Scientist: The target is the type II toxin-antitoxin system YafO family toxin from *Vibrio*, possibly one domain of it, and the binder is a 68-residue minibinder.

Target sequence: MVQVEVYTEELLLQQLNKSEVNKLAQDFKCFKENASGNILGFNIGNPNFGKDELLTQPPQIRGILSKVHFKPNAPRSEVRRWIQAIQRGTTPTSDHILIYCSGKKNKNAYLIIDLFRPNGHKMMKNFSRLNELKINFADPFRKIF

Starting binder, the first parent sequence: DEALKKEIEAKLNRLVDLGDKIGFTKQADKIDAKVEKYMANGELELAFSYAESMVETFAEIKELQEQQ

Co-folded model of the target and the binder:
């Protein structure tokens, strides 16, 4: 079992309390330790995370920031769609997007940066914001890790 | 903490029970084995968090099946 280290940015406290941030970090650690980036519905990941990919746009953040779809808490129809994907053995998706990065020297170190919801894909069109997240949070993290 | 270990075991028993009811017996066995590995490594908070999340998910699947 690969040992994963998860760190969290204070930005998350704008949406989550400390207990919720801790739960998110634990779930993410479990997700990365048990799912080598391929989540089959019965295969091992954490059920609170789905589609997981390295970002390609804008070019300034390409290969630095990643996103993972996160289980929505509302509306009920979106929660149901998430659970149905798991039931069917497919990768769940949502419009709740967790932005994170891995270390440069230590690929098993992760920084959870921000949570784009409830309009995550629309929020990701704000390329200026993504570049700010890279410069202010991912770059310093990756200098150390 | 022996109290946390008992809570994890209760979650695993419920998980296995739910797995039988929804047809996910093999999945429940795999999850149980992972939780037990976390427990053996002393990672009780991870074990509890993972077991809890899976129990919640299996319960939601059961609800979906009952609606159909």
């Amino acid at each position: 079992m690969v040992q994963v280290e998860v760190y969290t940015e204070e930005l998350l406290l704008q949406q989550l309390n400390k207990s919720e941030v801790n739960k998110l970090a634990q779930d993410f650690k479990c997700f990365k330790e048990n799912a080598s980036g391929n989540i089959l519905g019965f295969n091992i990941g954490n059920p609170n995370f789905g589609k997981d990919e390295l970002l390609t746009q804008p070019p300034q953040i390409r290969g630095i920031l990643s996103k993972v779809h996160f289980k929505p808490n509302a509306p009920r129809s979106e929660v149901r769609r998430w659970i149905q994907a798991i039931q069917r053995g497919t990768t769940p998706t949502s419009d709740h997007i967790l932005i994170y990065c891995s270390g440069k020297k230590n690929k098993n170190a992760y920084l959870i940066i921000d949570l784009f919801r409830p309009n995550g894909h629309k929020m990701m069109k704000n390329f200026s914001r993504l570049n700010e997240l890279k410069i202010n949070f991912a770059d310093p993290f990756r200098k150390i890790f | 903490d022996e109290a946390l270990k008992k809570e994890i075991e209760a979650k695993l028993n419920r998980l296995v029970d739910l797995g039988d009811k929804i047809g996910f017996t093999k999945q429940a066995d795999k999850i149980d084995a992972k939780v037990e590995k976390y427990m053996a490594n002393g990672e009780l908070e991870l074990a509890f968090s993972y077991a809890e999340s899976m129990v919640e998910t299996f319960a939601e699947i059961k609800e979906l099946q009952e609606q159909q």

The structures are computed models, and every verdict on binding is a prediction drawn from how good the modeled interface looks, not a measurement. The first mutant puts tryptophan in place of Leu46, a helix 3 residue lying against the target's Gln26 and Lys29. Should I expect that to leave binding intact, or change it?

Colleague: Change it, for the worse, and by a large margin in the predictions. The model no longer settles on a reliable placement for Trp46, so there are no new contacts to read. Tryptophan is much bulkier than leucine, and it may simply not fit here.

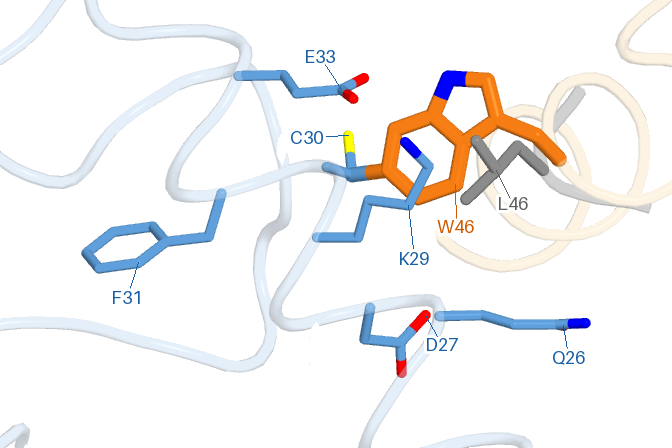
Close-up of tryptophan (orange) in place of Leu46 (gray), with target residues (blue) including Gln26, Lys29 and Cys30. Here and below, any dashes link polar atoms that lie close in one sampled model; the text follows the consensus of the predictions, so the two can differ.

Scientist: Back to the parent sequence, then. The next mutant has two changes in helix 3: phenylalanine in place of Glu52, which only grazes the target's Lys23, and lysine in place of Ser53, which hydrogen-bonds to Lys23 and Asn48 and rests on Pro47. Does the pair strengthen or weaken the complex?

Colleague: It weakens it, with a large predicted loss. Neither new side chain has a trustworthy position. Lysine at 53 would bring positive charge toward the target's Lys23, a plausible problem, but the two changes came together and can't be judged separately.

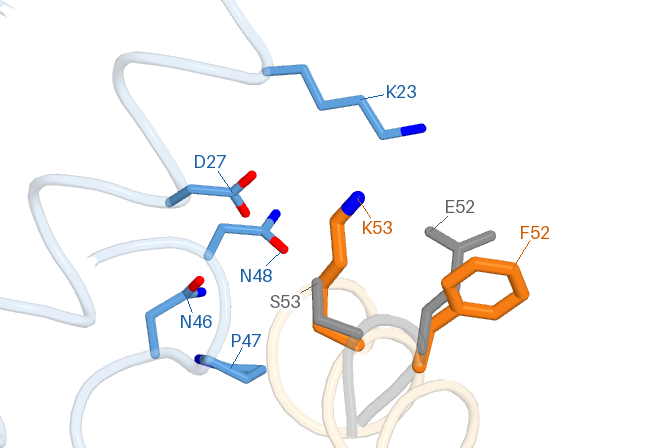
Close-up of lysine in place of Ser53 and phenylalanine in place of Glu52, with target residues Lys23, Asp27, Asn46, Pro47 and Asn48.

Scientist: The parent sequence stands. Now isoleucine in place of Gln27, in helix 2, where the glutamine lies against the target's Phe42. Is this an improvement in binding?

Colleague: No; predicted binding is neither better nor worse. Ile27 leans on the target's Ile39 instead of Phe42. One greasy neighbor replaces another, which probably explains the small effect. Elsewhere, Leu46 gains contact with Cys30 and Tyr50 with Gly45.

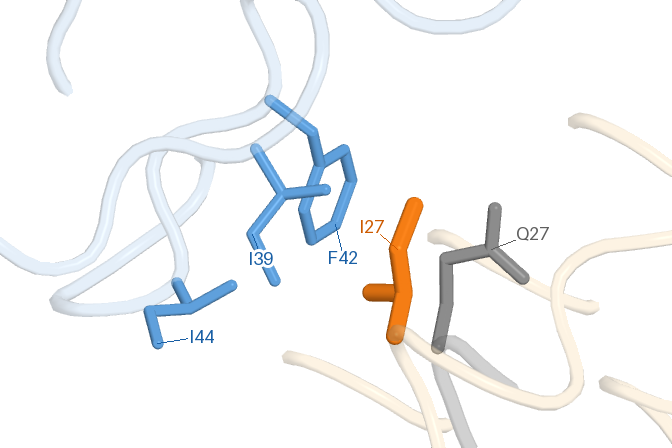
Close-up of isoleucine in place of Gln27, with target residues Ile39, Phe42 and Ile44.

Scientist: So the parent sequence is unchanged. What about glutamine in place of Glu52, the residue that just grazes Lys23? Would removing that negative charge disrupt binding?

Colleague: No, binding looks undisturbed in the model. Gln52 grazes Lys23 just as the glutamate did. The original contact was so slight that losing its charge likely costs little.

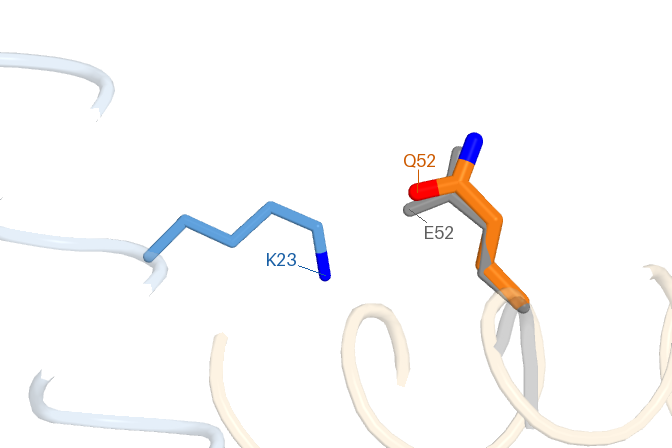
Close-up of glutamine in place of Glu52, with target residue Lys23.

Scientist: Same parent sequence again. Next is asparagine in place of Ser49, in the middle of helix 3. The serine hydrogen-bonds to the target's Lys23 and Asp27. Is binding gained or reduced?

Colleague: Gained, according to the predictions. Asn49 hydrogen-bonds to the target's Gln26 instead. Nearby, Glu45 picks up a hydrogen bond to Asn22 and packs against Gln26, while Gln27 reaches Ile39. Asparagine is longer than serine and carries an amide, which suits a polar partner like Gln26, though the contacts at 49 alone don't fully account for the gain. This mutant becomes the parent sequence.

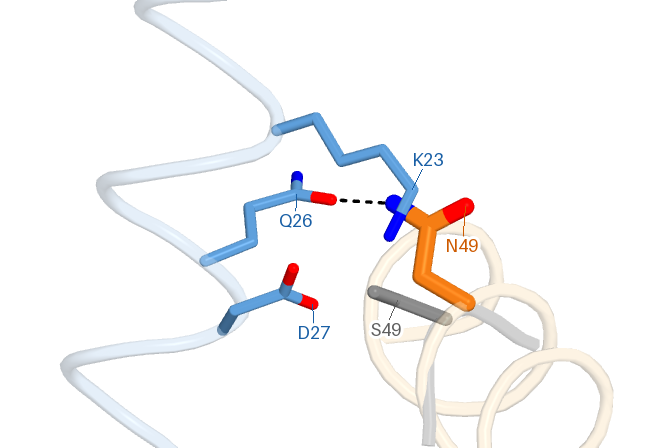
Close-up of asparagine in place of Ser49, with target residues Lys23, Gln26 and Asp27.

Scientist: On that new parent sequence, one mutant has arginine in place of Lys34, in helix 2, and tyrosine in place of Glu43, in the loop before helix 3. The binder's Lys34 lies against the target's Asn34, and Glu43 is only marginally near Lys29. Should I expect binding to stay intact, or change?

Colleague: Change, for the worse, with a large predicted drop. The binder also sits differently on the target. Arg34 hydrogen-bonds to both the side chain and the backbone of the target's Asn34, and Tyr43 rests on Met1. Those contacts look reasonable, so they don't explain the loss, and the shifted pose prevents blaming either change.

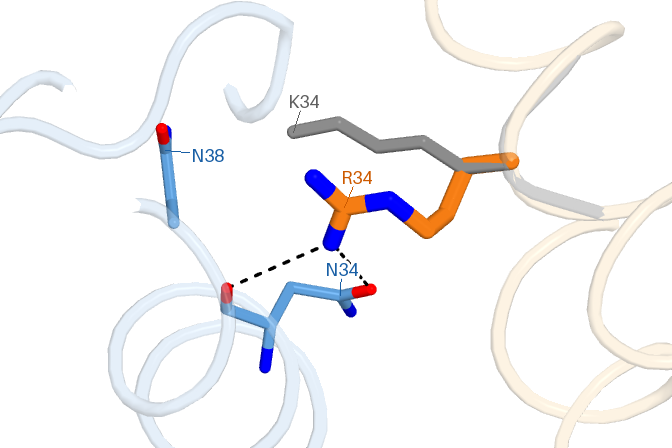
Close-up of arginine in place of Lys34, with the old binder laid onto the new pose and target residues Asn34 and Asn38.

Scientist: The Asn49 parent sequence stays. Position 27 again: methionine in place of Gln27, which now touches the target's Ile39 and Leu40. Does it strengthen or weaken the complex?

Colleague: It does neither, as far as the model can tell. Met27 lies against Ile39, Phe42 and Ile44. That is a greasier set of contacts, yet no predicted gain follows. Like isoleucine before it, methionine seems merely tolerated.

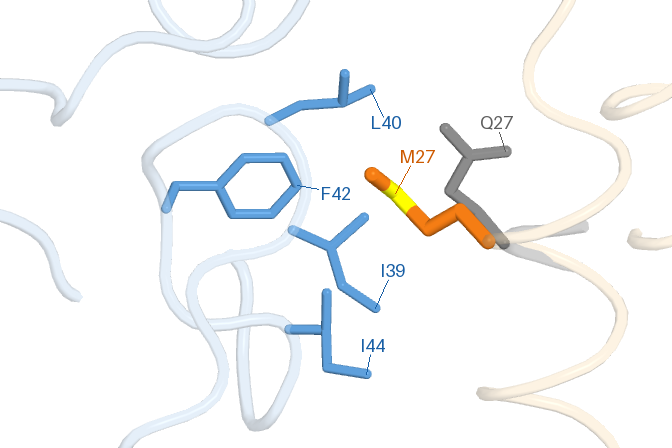
Close-up of methionine in place of Gln27, with target residues Ile39, Leu40, Phe42 and Ile44.

Scientist: No new parent sequence, then. Toward the end of helix 3, Leu64 nestles against the target's Arg80, Ile83 and Gln84. Is tryptophan in place of Leu64 an improvement?

Colleague: No, it is a large regression by prediction. Trp64 still meets Arg80 and Ile83, but trades Gln84 for Arg76. Phe24 even gains Phe42, and Ile31 gains Ile44. The contact list therefore doesn't show the cause; the extra bulk is a reasonable suspect.

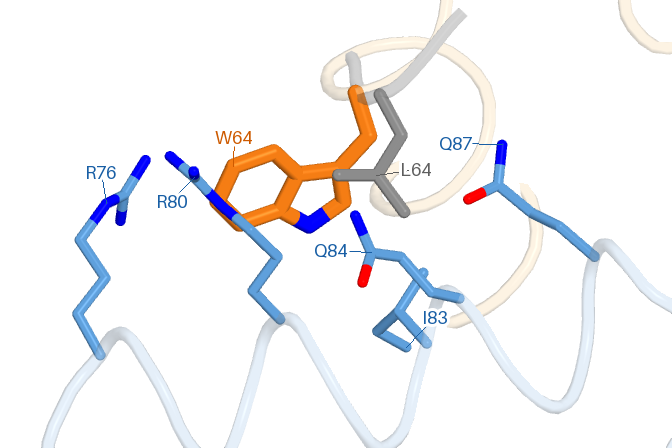
Close-up of tryptophan in place of Leu64, with target residues Arg76, Arg80, Ile83, Gln84 and Gln87.

Scientist: Leu64 stays in the parent sequence. The next mutant puts tyrosine there, along with isoleucine in place of Glu60, one turn earlier. Glu60 forms a salt bridge with the target's Lys71 and touches Ile83. Would this pair disrupt binding?

Colleague: Yes, the model has binding badly disrupted. Tyr64 keeps all three of leucine's neighbors, and Ile60 keeps Ile83 but gives up the salt bridge. Glu45 also loses its hydrogen bond to Asn22. The lost charge pairing may contribute, but the two changes can't be separated.

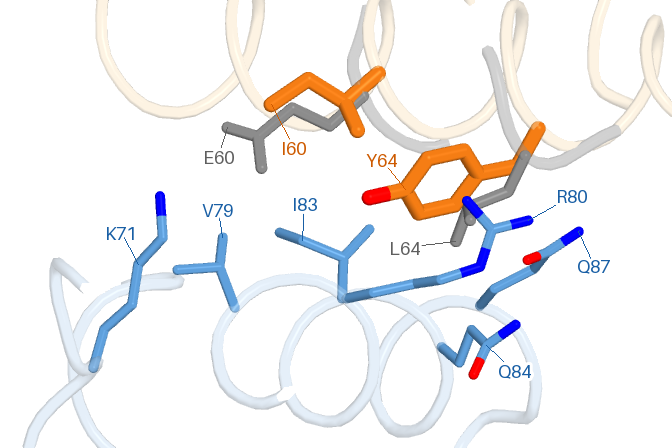
Close-up of tyrosine in place of Leu64 and isoleucine in place of Glu60, with target residues including Lys71, Arg80, Ile83 and Gln84.

Scientist: Still the same parent sequence. Now arginine in place of Leu64, with leucine in place of Glu63, which has no lasting contact with the target. Is binding gained or reduced?

Colleague: Reduced, and heavily, in the predictions. Arg64 sits close to the target's Arg80, touching it and Gln84 but no longer Ile83. Leu63 still contacts nothing. Two positive charges side by side are a likely penalty, though the paired change leaves some doubt.

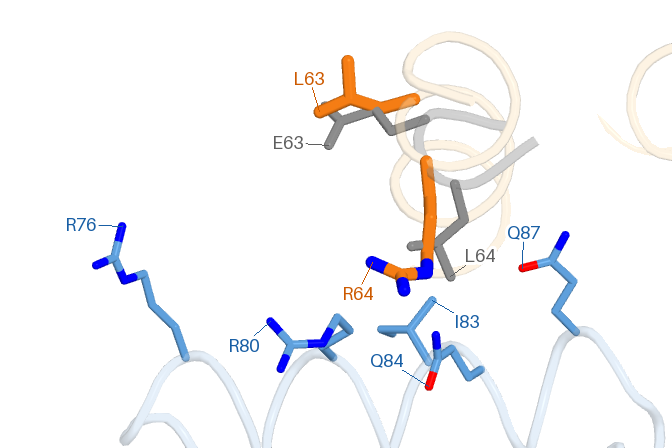
Close-up of arginine in place of Leu64 and leucine in place of Glu63, with target residues including Arg80, Ile83 and Gln84.

Scientist: The parent sequence holds. Back at Leu46, which now lies against the target's Lys29 and Cys30, consider arginine in its place. Should binding stay intact, or change?

Colleague: Change, for the worse, and again the predicted loss is large. Arg46 gains a salt bridge with Glu33 and keeps touching Lys29 and Cys30, but its charge lies near that of Lys29. Tyr50 gains Ile44, while Glu45 loses Asn22. Charge beside Lys29 probably outweighs the new salt bridge.

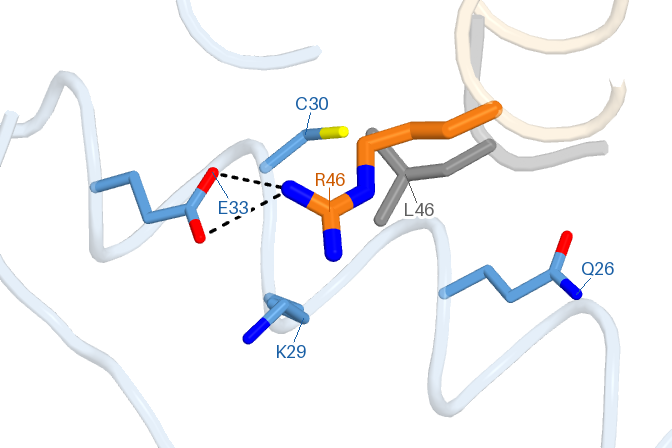
Close-up of arginine in place of Leu46, with target residues Gln26, Lys29, Cys30 and Glu33.

Scientist: Leucine remains at 46 in the parent sequence. Another pair: phenylalanine in place of Glu60, with its Lys71 salt bridge and Ile83 contact, and alanine in place of Leu64, which covers Arg80, Ile83 and Gln84. Does this strengthen or weaken the complex?

Colleague: It weakens it, with a large predicted loss. Phe60 spreads over Arg76, Val79, Arg80 and Ile83, and Ile61 gains Ile83. But Ala64 is too short to hold any steady contact, Gln27 loses Ile39, and Thr57 loses Ile86. The emptied spot at 64 is a fair suspect, not a proven one.

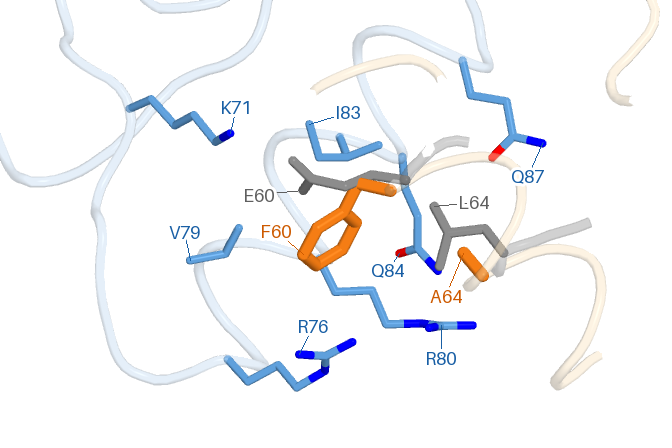
Close-up of phenylalanine in place of Glu60 and alanine in place of Leu64, with target residues including Lys71, Val79, Arg80, Ile83 and Gln84.

Scientist: Nothing carries over. In the loop, Glu43 is barely in reach of the target's Lys29. Is arginine in place of Glu43 an improvement?

Colleague: No; predicted binding is about the same. Arg43 forms a salt bridge with Glu33 and touches Gln3, but sits near the like-charged Lys29. Glu45 and Asn49 both lose contacts with Gln26. Gains and losses seem to offset each other.

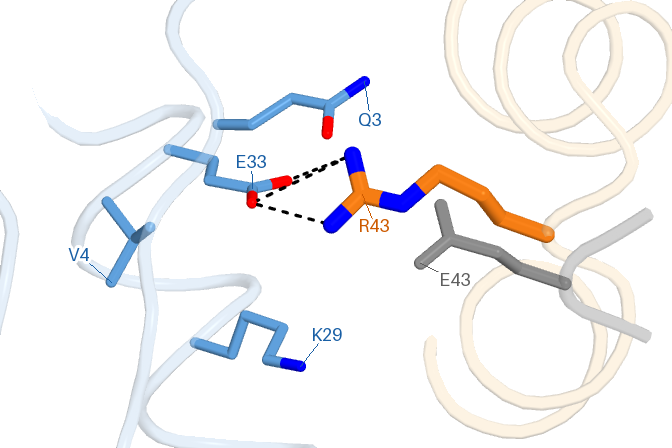
Close-up of arginine in place of Glu43, with target residues Gln3, Val4, Lys29 and Glu33.

Scientist: Same parent sequence. Now isoleucine in place of the binder's Lys34, which lies against the target's Asn34. Would swapping a charged side chain for a greasy one disrupt binding?

Colleague: No, it enhances predicted binding, and by a lot. Ile34 still rests on the target's Asn34. Phe24 gains Phe42 and Asn49 gains Lys23, while Gln27 loses Ile39. The lysine had no charged partner, so a hydrophobic side chain may simply be cheaper to bury. This mutant is the new parent sequence.

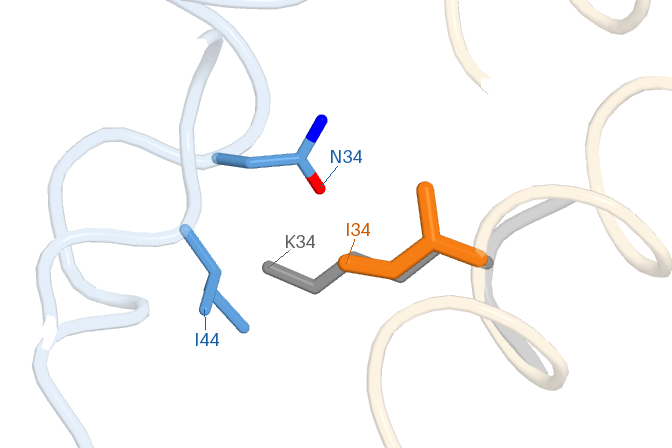
Close-up of isoleucine in place of Lys34, with target residues Asn34 and Ile44.

Scientist: Building on Ile34 and Asn49, the next mutant has valine in place of Met54, which rests on the target's Pro47, and serine in place of Glu60, with its Lys71 salt bridge and Ile83 contact. Is binding gained or reduced?

Colleague: Gained, the predictions say. Val54 keeps Pro47, and Ser60 keeps Ile83 without the salt bridge. Phe24 gains Ile86, Gln27 regains Ile39, and Lys30 hydrogen-bonds to the backbone of Gly37; Ser53 loses Pro47 and Thr57 loses Ile86. Smaller side chains may let the helix settle better, but neither change can claim the credit alone. Both enter the parent sequence.

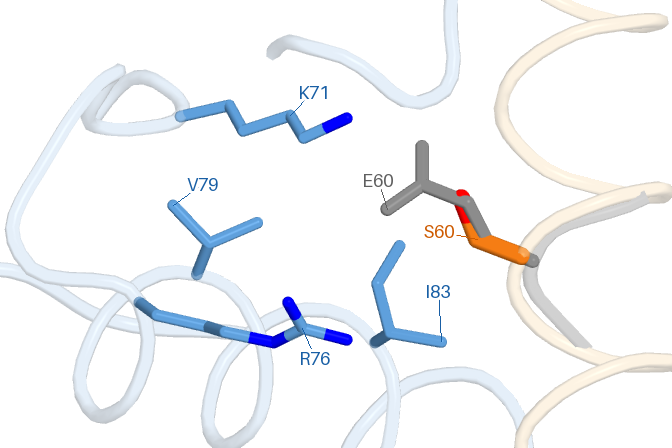
Close-up of serine in place of Glu60, with target residues Lys71, Arg76, Val79 and Ile83.

Scientist: On that parent sequence, Phe58 in helix 3 lies against the target's Phe42. Should tryptophan in place of Phe58 leave binding intact, or change it?

Colleague: Change it, for the worse, by a plain margin in the model. Trp58 has no steady contact with the target. Phe24 swaps Phe42 for Gln87, Gln27 swaps Ile39 for Leu40, and Lys30 loses its Gly37 hydrogen bond. The larger ring system probably doesn't fit where phenylalanine does.

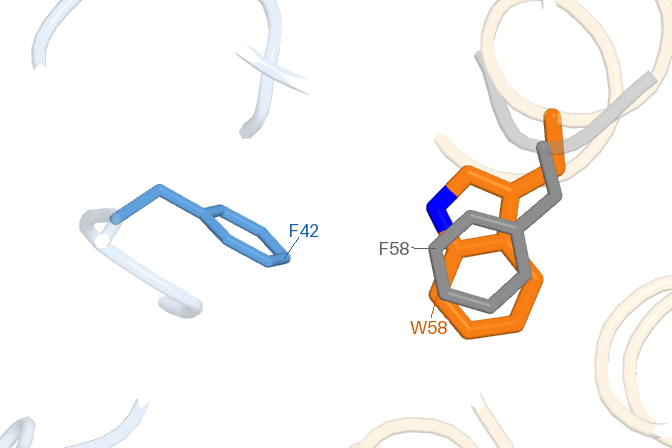
Close-up of tryptophan in place of Phe58, with target residue Phe42.

Scientist: So Phe58 stays in the parent sequence. Next, leucine in place of Phe24, a loop residue on Phe42 and Ile86, together with threonine in place of Tyr50. That helix 3 tyrosine covers Cys30, Ile44, Gly45 and Asn46 and hydrogen-bonds to the backbone of Ile44. Does the pair strengthen or weaken the complex?

Colleague: It weakens it, with a large predicted loss. Leu24 has no steady contact, and Thr50 keeps only Cys30. New polar contacts to Lys23 from Glu52 and Ser53 don't compensate. Losing two aromatic rings probably strips away much of the packing, though the shares of each are unknown.

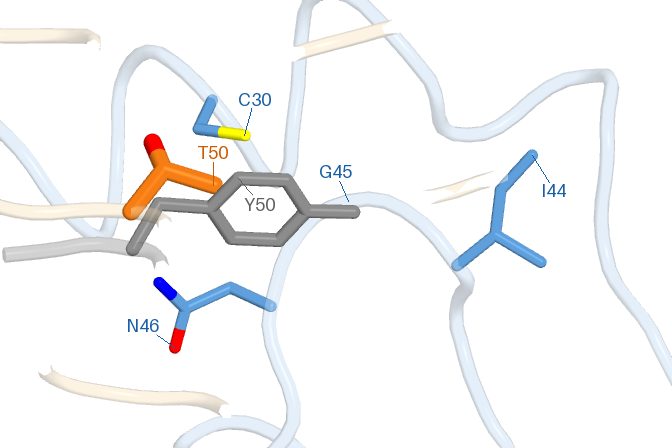
Close-up of threonine in place of Tyr50, with target residues Cys30, Ile44, Gly45 and Asn46.

Scientist: Which design comes out on top, then?

Colleague: The parent sequence from before those two mutants, with Ile34, Asn49, Val54 and Ser60. Its predicted binding is far better than the starting design's.

Best design: DEALKKEIEAKLNRLVDLGDKIGFTKQADKIDAIVEKYMANGELELAFNYAESVVETFASIKELQEQQ

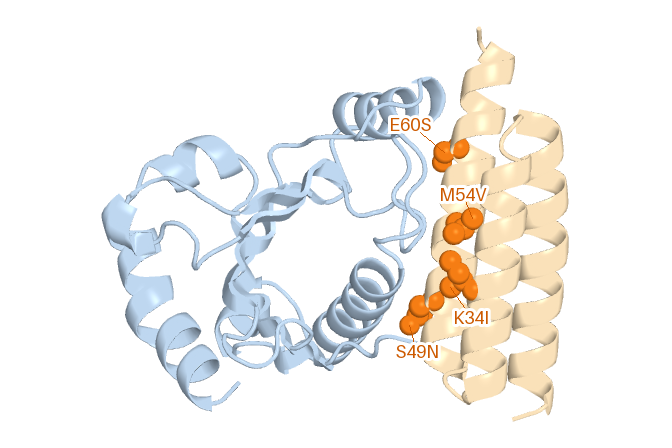
The whole final complex, target in pale blue and binder in pale orange, with the side chains that differ from the start as orange spheres.

Scientist: What does this target want from a binder?

Colleague: The predictions favor a snug, mostly hydrophobic face on helices 2 and 3. Leu46 belongs against Gln26, Lys29 and Cys30: tryptophan and arginine each fail there alone. Leu64 belongs against Arg80, Ile83 and Gln84: tryptophan fails alone, and tyrosine, arginine and alanine fail alongside other changes. Phe58 suits Phe42 better than tryptophan does. Phe24 and Tyr50 look worth keeping for their aromatic packing, though they were only changed together.

At 34, uncharged isoleucine beats lysine. At 49, asparagine beats serine, with a polar link to Gln26. Valine at 54 and serine at 60 help as a pair, so the Lys71 salt bridge seems dispensable in that setting. Position 27 accepts glutamine, isoleucine or methionine; 43 accepts arginine, and 52 accepts glutamine, so little is expected from those swaps.

What to avoid is extra bulk at 46, 58 and 64, and positive charge at 46 and probably 64, near Lys29 and Arg80. Position 43 shows that such charge can be tolerated at the edge. And a longer contact list is no guarantee: several mutants gain contacts and are still predicted to bind worse.